The starting design was a nanobody modelled against 2,5-diamino-6-ribosylamino-4(3H)-pyrimidinone 5'-phosphate reductase from Euryarchaeota, with all three CDR loops and part of its framework on the target. Every structure and binding effect described here was predicted by computation, not measured. Residues are numbered sequentially along each chain, without an antibody scheme.

Target: MLPDVILHTAMSVDGRITNFPADLGLYYGLAAQWNPDAILFGSETVLAAVRENPALEVPPEHEELFTPPPGTKEDPRPLLVIADSRGRVRCWDAIRKWPYMRDVLACCSAATPADYLGYLKERRIGTIVAGDDRIDMRAALEALNRQYGVKVLRVDSGGTLNSVLLHAGVVTEVSVLIHPVIAGGKADPTMSDPLKAGIMDLQVPLLLQSAEVVGDGIVWARYRVQGRKEA

Starting nanobody: QVQLVESGGGSVQAGGSLRLSCAASGVSSRLLAMGWFRQAPGKQREFVAAIYVVGSNTYYADSVKGRFTITRDNAKNTMYLQMDSLKPEDTAVYYCNAFVIRRPLVPDNYWGQGTQVTVSS

Backbone model:
């Protein structure tokens, strides 16, 4: 069975997801209302954070930092899930210390390098392997539901992963925080970038659920995805 | 700079109540959530409860659900943990946490010094 999948995005009036000062407090505070069981990141989002703070990849000096806390099903906090078919994310020790996530989990494909899978196993990081040269996101989401009880998943990613999820027909809701700014003038990313995902043409009809002003000039619009196929 | 000061710890007999407070100063508009964690001697720090600033969503570990209540006074930037029906297994040092997010995956965590809670049988 597929979880509910929510794409939640801060954008400018002209549809950019970078090159403007997003209200992150409002963004994450509103995102908590879905009560997600998991939060899914694309690898590019994580790598961008590492480029801004390379200390995230500094390995721990002590063996105890490789021993994760015991998992418990009594813990209501969400799982932190990263999609990384190429095996590029190396900051797992830092991420697992986030106090508001109960555990971390990787989604990979059959093409993910064996050395990377070994690195994850050494750190006792749970891994879902789905698909061949790219992650089969439908299969990965079904495995998250079946193996980890994920019923509600929120996506915190850029346009490539969003396009893959939209193209696969697995998205339930699209939520946008439209900020009162025009951010054009660079080749900046948008919330959906199908060509970077190898998708020639992507058109997904939406049904408006709500629209309201939140904060100073920010519009929060929520849409249901029409024709999402139930598992 | 964010600073957290816990208070309200102490000793109580089983079945009793305590109210913990965590006063936050230097808080920015990027404060996402506040929470309580606890650590018993020889054990790992465990999650107790959290409250989100926007929307006031609350979360509780199953071991305290129905007995503990987390609240926040937005005007005072103070978080409270009402602990009722206390059990000896609730004995621990309780830590306040503030979670500030400036960018995805670049969070700042601020921890208090901790306050001792002791529940005798």
């Amino acid at each position: 069975m597929l979880p509910d999948v929510i794409l939640h995005t801060a954008m400018s009036v002209d549809g950019r997801i970078t090159n403007f000062p997003a209200d992150l407090g409002l963004y994450y505070g509103l995102a908590a209302q879905w009560n997600p069981d998991a939060i899914l990141f694309g690898s590019e989002t994580v790598l961008a954070a590492v480029r801004e703070n390379p200390a995230l990849e500094v390995p721990p000096e002590h063996e105890e930092l490789f021993t994760p806390p015991p998992g418990t099903k009594e813990d209501p906090r969400p799982l932190l899930v990263i999609a990384d078919s190429r095996g590029r994310v190396r900051c797992w020790d830092a991420i697992r210390k986030w106090p508001y996530m109960r555990d971390v989990l990787a989604c990979c494909s059959a093409a993910t390098p064996a050395d990377y899978l070994g690195y994850l196993k050494e750190r006792r990081i749970g891994t879902i392997v789905a698909g061949d040269d790219r992650i089969d996101m439908r299969a990965a989401l079904e495995a998250l539901n079946r193996q980890y009880g994920v019923k509600v998943l929120r996506v915190d990613s850029g346009g490539t992963l969003n396009s893959v999820l939209l193209h696969a027909g697995v998205v339930t809701e699209v939520s946008v925080l439209i900020h009162p700014v025009i951010a054009g003038g660079k080749a900046d990313p948008t919330m959906s970038d199908p060509l970077k995902a190898g998708i020639m043409d992507l058109q997904v009809p939406l049904l408006l659920q709500s629209a309201e002003v939140v904060g100073d000039g920010i519009v929060w619009a929520r849409y249901r995805v029409q024709g999402r196929k139930e598992a | 700079q964010v600073q957290l000061v816990e208070s309200g710890g102490g000793s109580v007999q089983a079945g009793g109540s305590l109210r913990l407070s965590c006063a936050a100063s230097g808080v920015s508009s990027r404060l996402l959530a506040m929470g309580w964690f606890r650590q018993a001697p020889g054990k790992q720090r465990e999650f107790v409860a959290a409250i989100y600033v926007v929307g006031s969503n609350t979360y509780y570990a199953d071991s305290v659900k129905g007995r503990f209540t987390i609240t926040r006074d937005n005007a005072k930037n103070t978080m409270y943990l009402q602990m009722d029906s206390l059990k000896p297994e609730d004995t621990a040092v309780y830590y306040c946490n503030a979670f500030v997010i400036r960018r995805p995956l670049v969070p700042d965590n601020y921890w208090g010094q901790g306050t001792q809670v002791t529940v005798s049988s």

The target's Tyr100 lay among the binder's Ala33, Phe37, Ala50, Asn97 and Phe99, hydrogen bonded to Asn97 and the backbone of Gly35. CDR2 rested on the target's helix at Gly29 and Ala32. In CDR3, Leu105 lay against the target's Phe41, Thr45, Val46 and Trp98, and Arg103 formed a salt bridge with its Glu52. This design was the first baseline.

Replacing Leu32 with Val in CDR1 was expected to help. Both side chains packed on the target's Tyr28, while the binder's Ala33 loosened its contact with Tyr100. The shorter, branched valine may have suited the loop better, though the contacts did not explain the gain. Val32 entered the baseline.

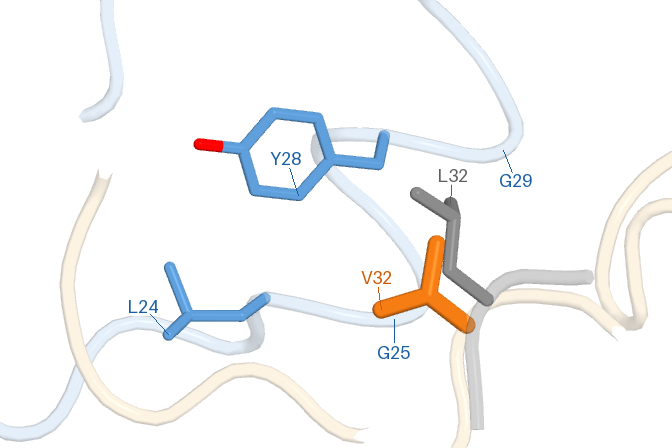
Leu32 to Val near the target's Tyr28 and Gly29, with the old side chain gray, the new one orange and target residues blue. Throughout, dashed lines are the polar contacts of just the one model drawn; the text goes by what most predictions agree on, which may be fewer bonds.

Val106 to Leu in CDR3 came out level in the prediction. Leucine kept the contact with the target's Ala49 and also reached Glu52, and the neighboring Leu105 gained contact with the target's Thr45. The extra packing brought no evident benefit, and valine stayed.

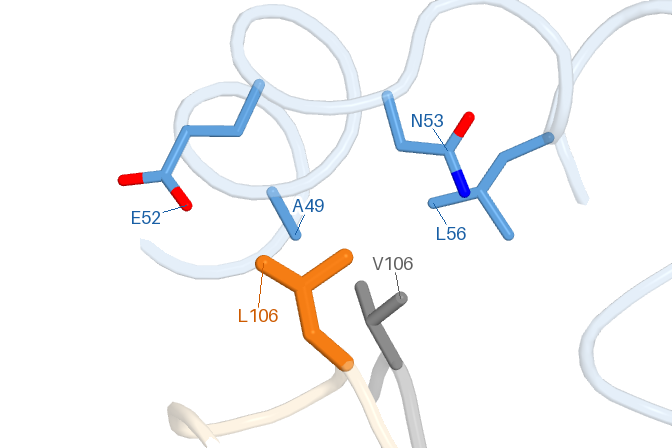
Val106 to Leu beside the target's Ala49, Glu52 and Asn53.

Phe99 to Glu, also in CDR3, was far superior by the score. Phenylalanine had been lying against the target's Trp98 and Tyr100, whereas glutamate touched only Tyr100, and the binder's Ile101 lost contact with Leu24. Removing a bulky ring may have eased crowding, but no new contact accounted for so large a gain. Glu99 was carried forward.

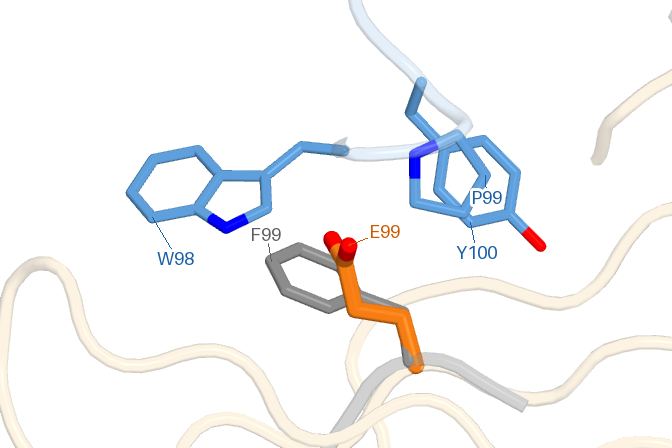
Phe99 to Glu beside the target's Trp98, Pro99 and Tyr100.

Changing Ser29 to Thr in CDR1 made no appreciable difference to the prediction. Neither residue held a lasting contact with the target, so the added methyl group had nothing there to pack against. Serine remained.

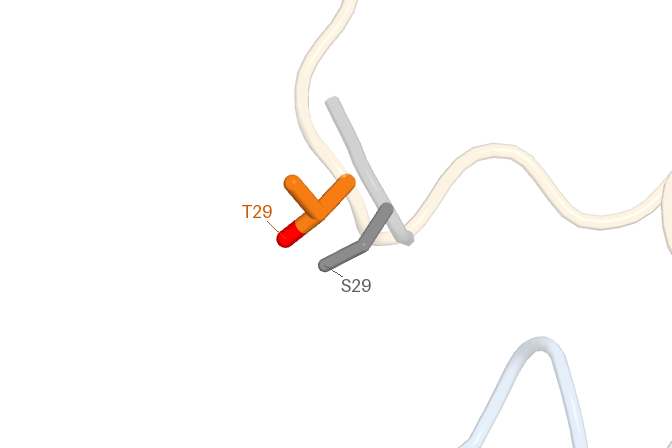
Ser29 to Thr, with no target residue near enough to draw.

A variant combining Ala33 to Pro, Tyr52 to Arg, Leu105 to Gly and Pro107 to Thr came out far behind in the prediction and could not be placed reliably on the target. In the baseline, Ala33 had grazed the target's Tyr100, Tyr52 had covered Gly29 and Ala32, and Pro107 had rested on Trp98. Leu105 had occupied the largely hydrophobic patch around Phe41, which glycine has no side chain to fill. Lost packing and altered loop backbones were plausible causes, but no single replacement could be blamed, and none was kept.

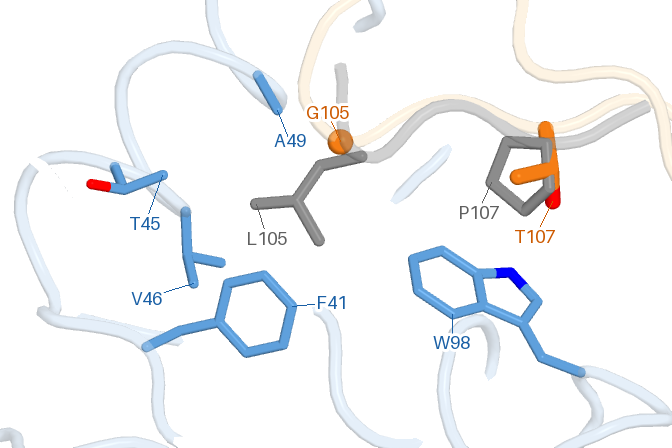
Leu105 to Gly and Pro107 to Thr, laid onto the baseline pose near the target's Phe41, Thr45 and Trp98.

With Ser29 changed to Asp, predicted binding was essentially unchanged. Like serine and threonine, aspartate found no steady partner on the target, which probably made its charge irrelevant. The baseline stood.

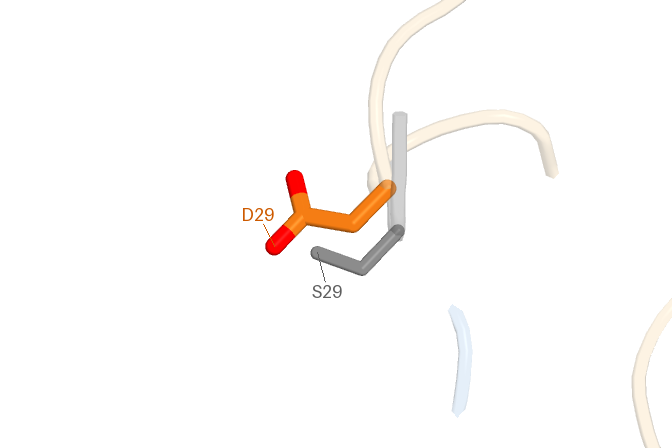
Ser29 to Asp, with no target residue within drawing range.

Tyr52 to Gln in CDR2 was expected to hurt. Tyrosine had spanned the target's Gly29 and Ala32, while glutamine reached only Ala32. Such small residues leave a flat stretch of helix, which an aromatic ring probably covered better than a flexible polar chain. Tyr52 was retained.

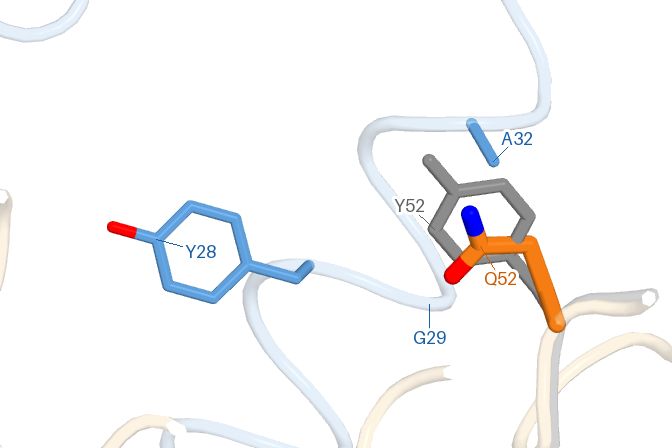
Tyr52 to Gln against the target's Tyr28, Gly29 and Ala32.

The prediction hardly moved for Gly55 to Glu in CDR2. Glycine had made no consistent contact, and glutamate reached the target's Leu30. The binder's Asp62 also no longer sat close to the like-charged Glu74 of the target. Both changes looked favorable, yet they yielded no clear gain, and glycine stayed.

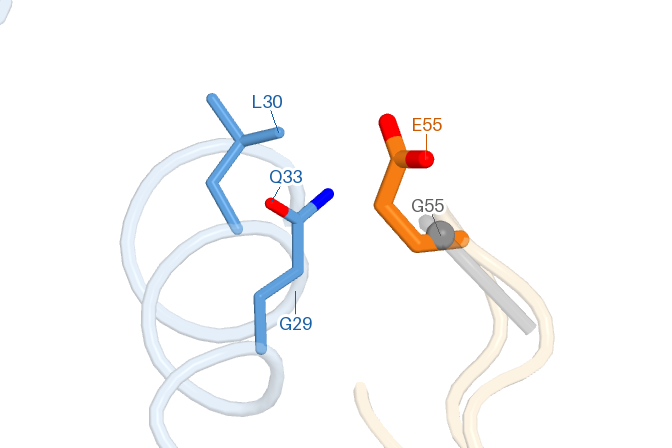
Gly55 to Glu near the target's Gly29, Leu30 and Gln33.

Tyr59 to His, further along CDR2, scored about even with the baseline. Histidine preserved the hydrogen bond and packing with the target's Asn35, but gave up the hydrogen bond to the backbone of Ala32 and the contact with Pro76. A smaller polar ring apparently sufficed here, though it was not adopted.

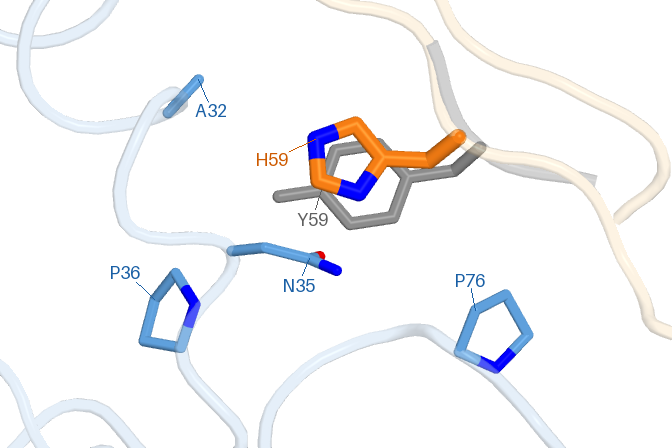
Tyr59 to His among the target's Ala32, Asn35 and Pro76.

Replacing Leu105 with Lys was expected neither to help nor to hurt. Lysine still packed on the target's Phe41 and Thr45 but lost Val46, Ala49 and Trp98. It gained a salt bridge with Asp156 and a backbone hydrogen bond involving the target's Tyr28, and the binder's Asp62 again moved clear of Glu74. Polar gains may have offset hydrophobic losses, suggesting a pocket that could accept either chemistry. Leucine stayed in the baseline.

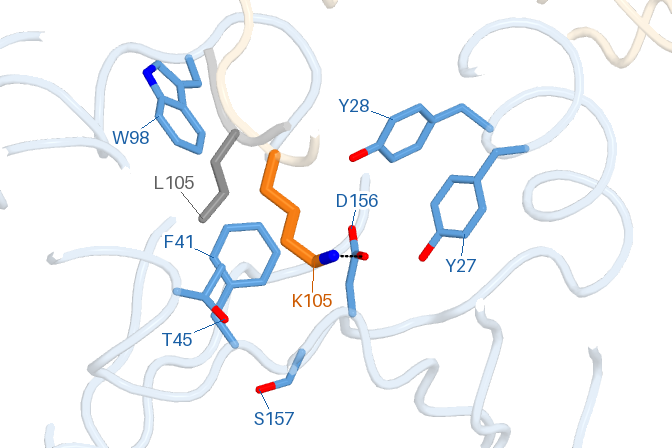
Leu105 to Lys among the target's Tyr28, Phe41, Thr45 and Asp156.

Together, Tyr52 to Arg, Val54 to Gly, Tyr59 to Ser and Ile101 to Ala were inferior by the score. Arg52, like glutamine before it, held the target's Ala32 but lost Gly29. Gly54 only brushed Gly29, where valine had packed on Gly25 and Leu26. Ser59 kept Pro76 but lost the hydrogen bonds to Ala32 and Asn35, while Ala101 retained Tyr28 and added Leu24. Thinner CDR2 coverage of the helix was a likely cause, although the effects could not be separated. The variant was set aside.

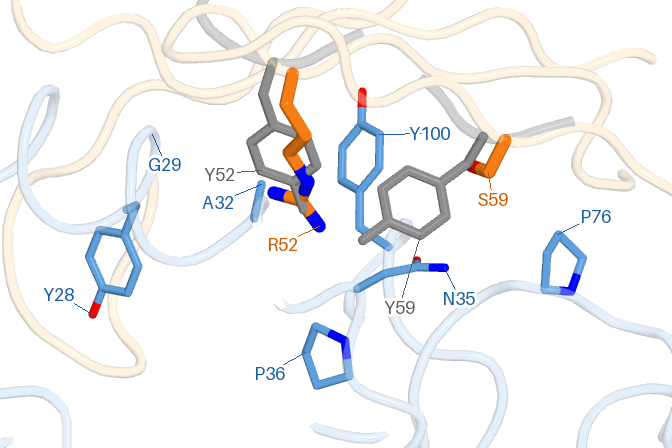
Tyr52 to Arg and Tyr59 to Ser near the target's Gly29, Ala32, Asn35 and Pro76.

Pairing Ala33 to Leu with Val106 to Ile came out ahead in the prediction. Leu33 packed on the target's Tyr100, which alanine had scarcely reached, and the framework's Phe47 now met that ring too. Ile106 added the target's Glu52 to its contact with Ala49. Leucine at 106 had done the same without benefit, so tighter enclosure of Tyr100 was the likelier explanation, but neither replacement was tested alone. Both joined the baseline.

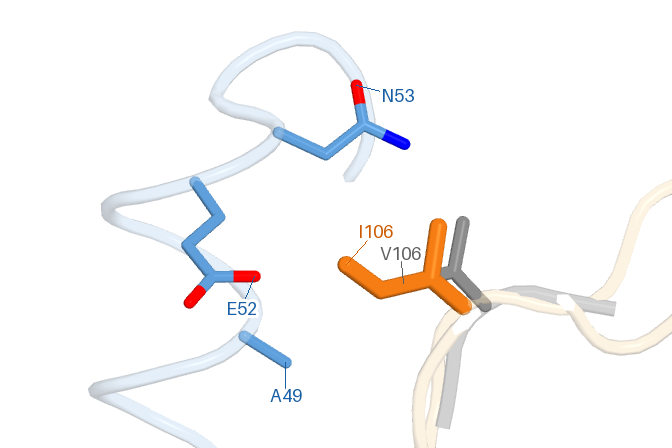
Val106 to Ile beside the target's Ala49, Glu52 and Asn53.

Gly35 to Arg with Ile106 to Tyr was expected to hurt severely, and no trustworthy pose emerged. Gly35 had hydrogen bonded through its backbone to the target's Tyr100, and a long, charged side chain may have crowded that ring out of its pocket. Tyrosine might also have been too bulky where Ile106 had met the target's Ala49 and Glu52. Either or both could have been responsible, and neither was kept.

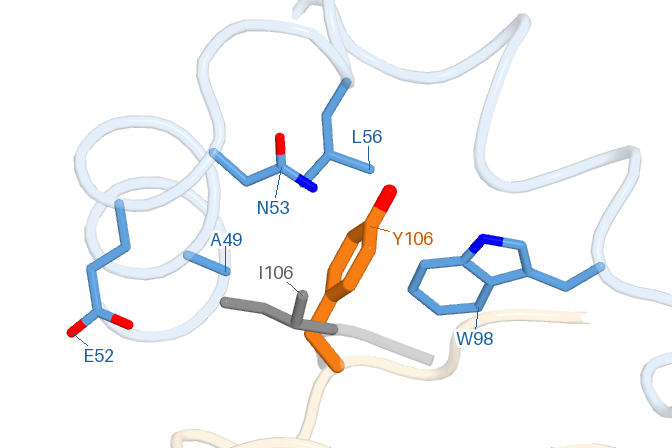
Ile106 to Tyr, laid onto the baseline pose near the target's Ala49, Glu52 and Trp98.

Ser29 to Asp, tried again on the updated baseline, left the prediction about where it was. The position still had no stable contact with the target, and serine was retained.

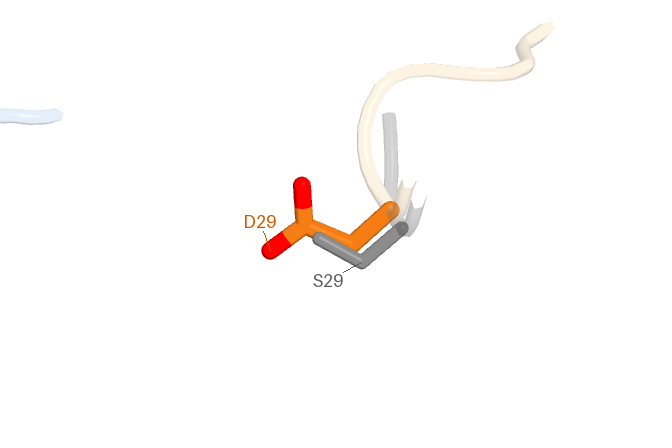
Ser29 to Asp on the updated baseline, with no target residue close enough to show.

A variant with Ser56 to Gly, Asn57 to Val, Ile101 to Val and Leu105 to Tyr was superior by the score. Position 56 stayed off the target, and Val57 packed on its Ala32 as asparagine had. Val101 kept the target's Tyr28 and added Leu24. Tyr105 held Phe41 and Thr45, exchanging Val46 and Trp98 for Tyr27, Asp156 and Ser157. Nearby, the binder's Pro104 reached Leu24 and its Ile106 took up the contact with Trp98. A ring with a hydroxyl tip plausibly suited this partly hydrophobic, partly polar pocket, but the gain belonged to the group, which was carried forward whole.

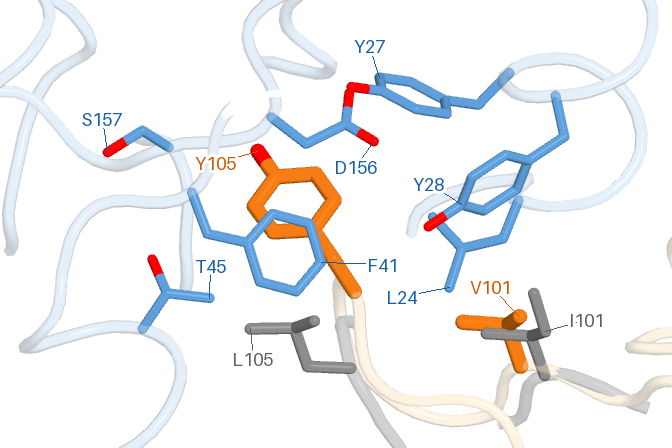
Leu105 to Tyr and Ile101 to Val among the target's Leu24, Tyr27, Tyr28, Phe41 and Asp156.

That variant was the best design overall, far ahead of the start in the prediction and with a confidently modelled interface. It carried Val32, Leu33, Gly56, Val57, Glu99, Val101, Tyr105 and Ile106.

Final nanobody: QVQLVESGGGSVQAGGSLRLSCAASGVSSRLVLMGWFRQAPGKQREFVAAIYVVGGVTYYADSVKGRFTITRDNAKNTMYLQMDSLKPEDTAVYYCNAEVVRRPYIPDNYWGQGTQVTVSS

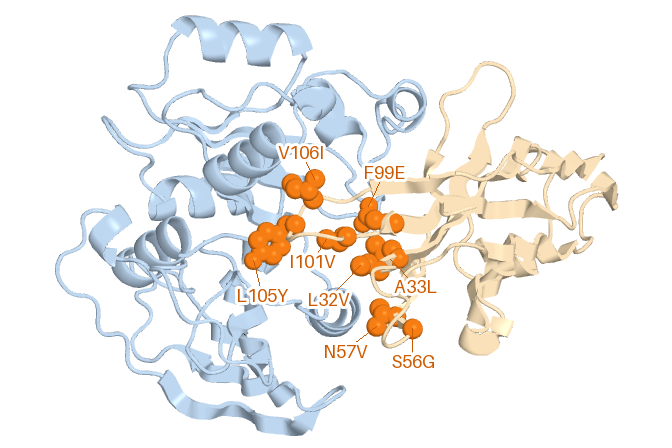
The final complex, with the target pale blue, the binder pale orange and side chains differing from the start as orange spheres.

The predictions favored a binder that enclosed the target's Tyr100, using hydrophobic side chains at 33, 37, 47 and 50 and hydrogen bonds from Gly35 and Asn97. Beside that ring, glutamate at 99 was strongly preferred to phenylalanine. Along the target's helix from Leu24 to Ala32, the preferred design placed aromatic Tyr52 and compact valines at 32, 54, 57 and 101. Position 105 accepted leucine, lysine or tyrosine, all long enough to reach the target's Phe41 and Thr45, with tyrosine in the best combination. Ile106 and Pro107 covered the target's Trp98, and Arg103 paired with its Glu52, though that salt bridge was never tested. The replacements tried alone at 29, 55 and 59 offered little. The predictions argued against a flexible polar side chain at 52, against trimming several CDR2 contacts at once, and most strongly against the combinations that added bulk at 35 and 106 or stripped position 105 while moving prolines into and out of the loops.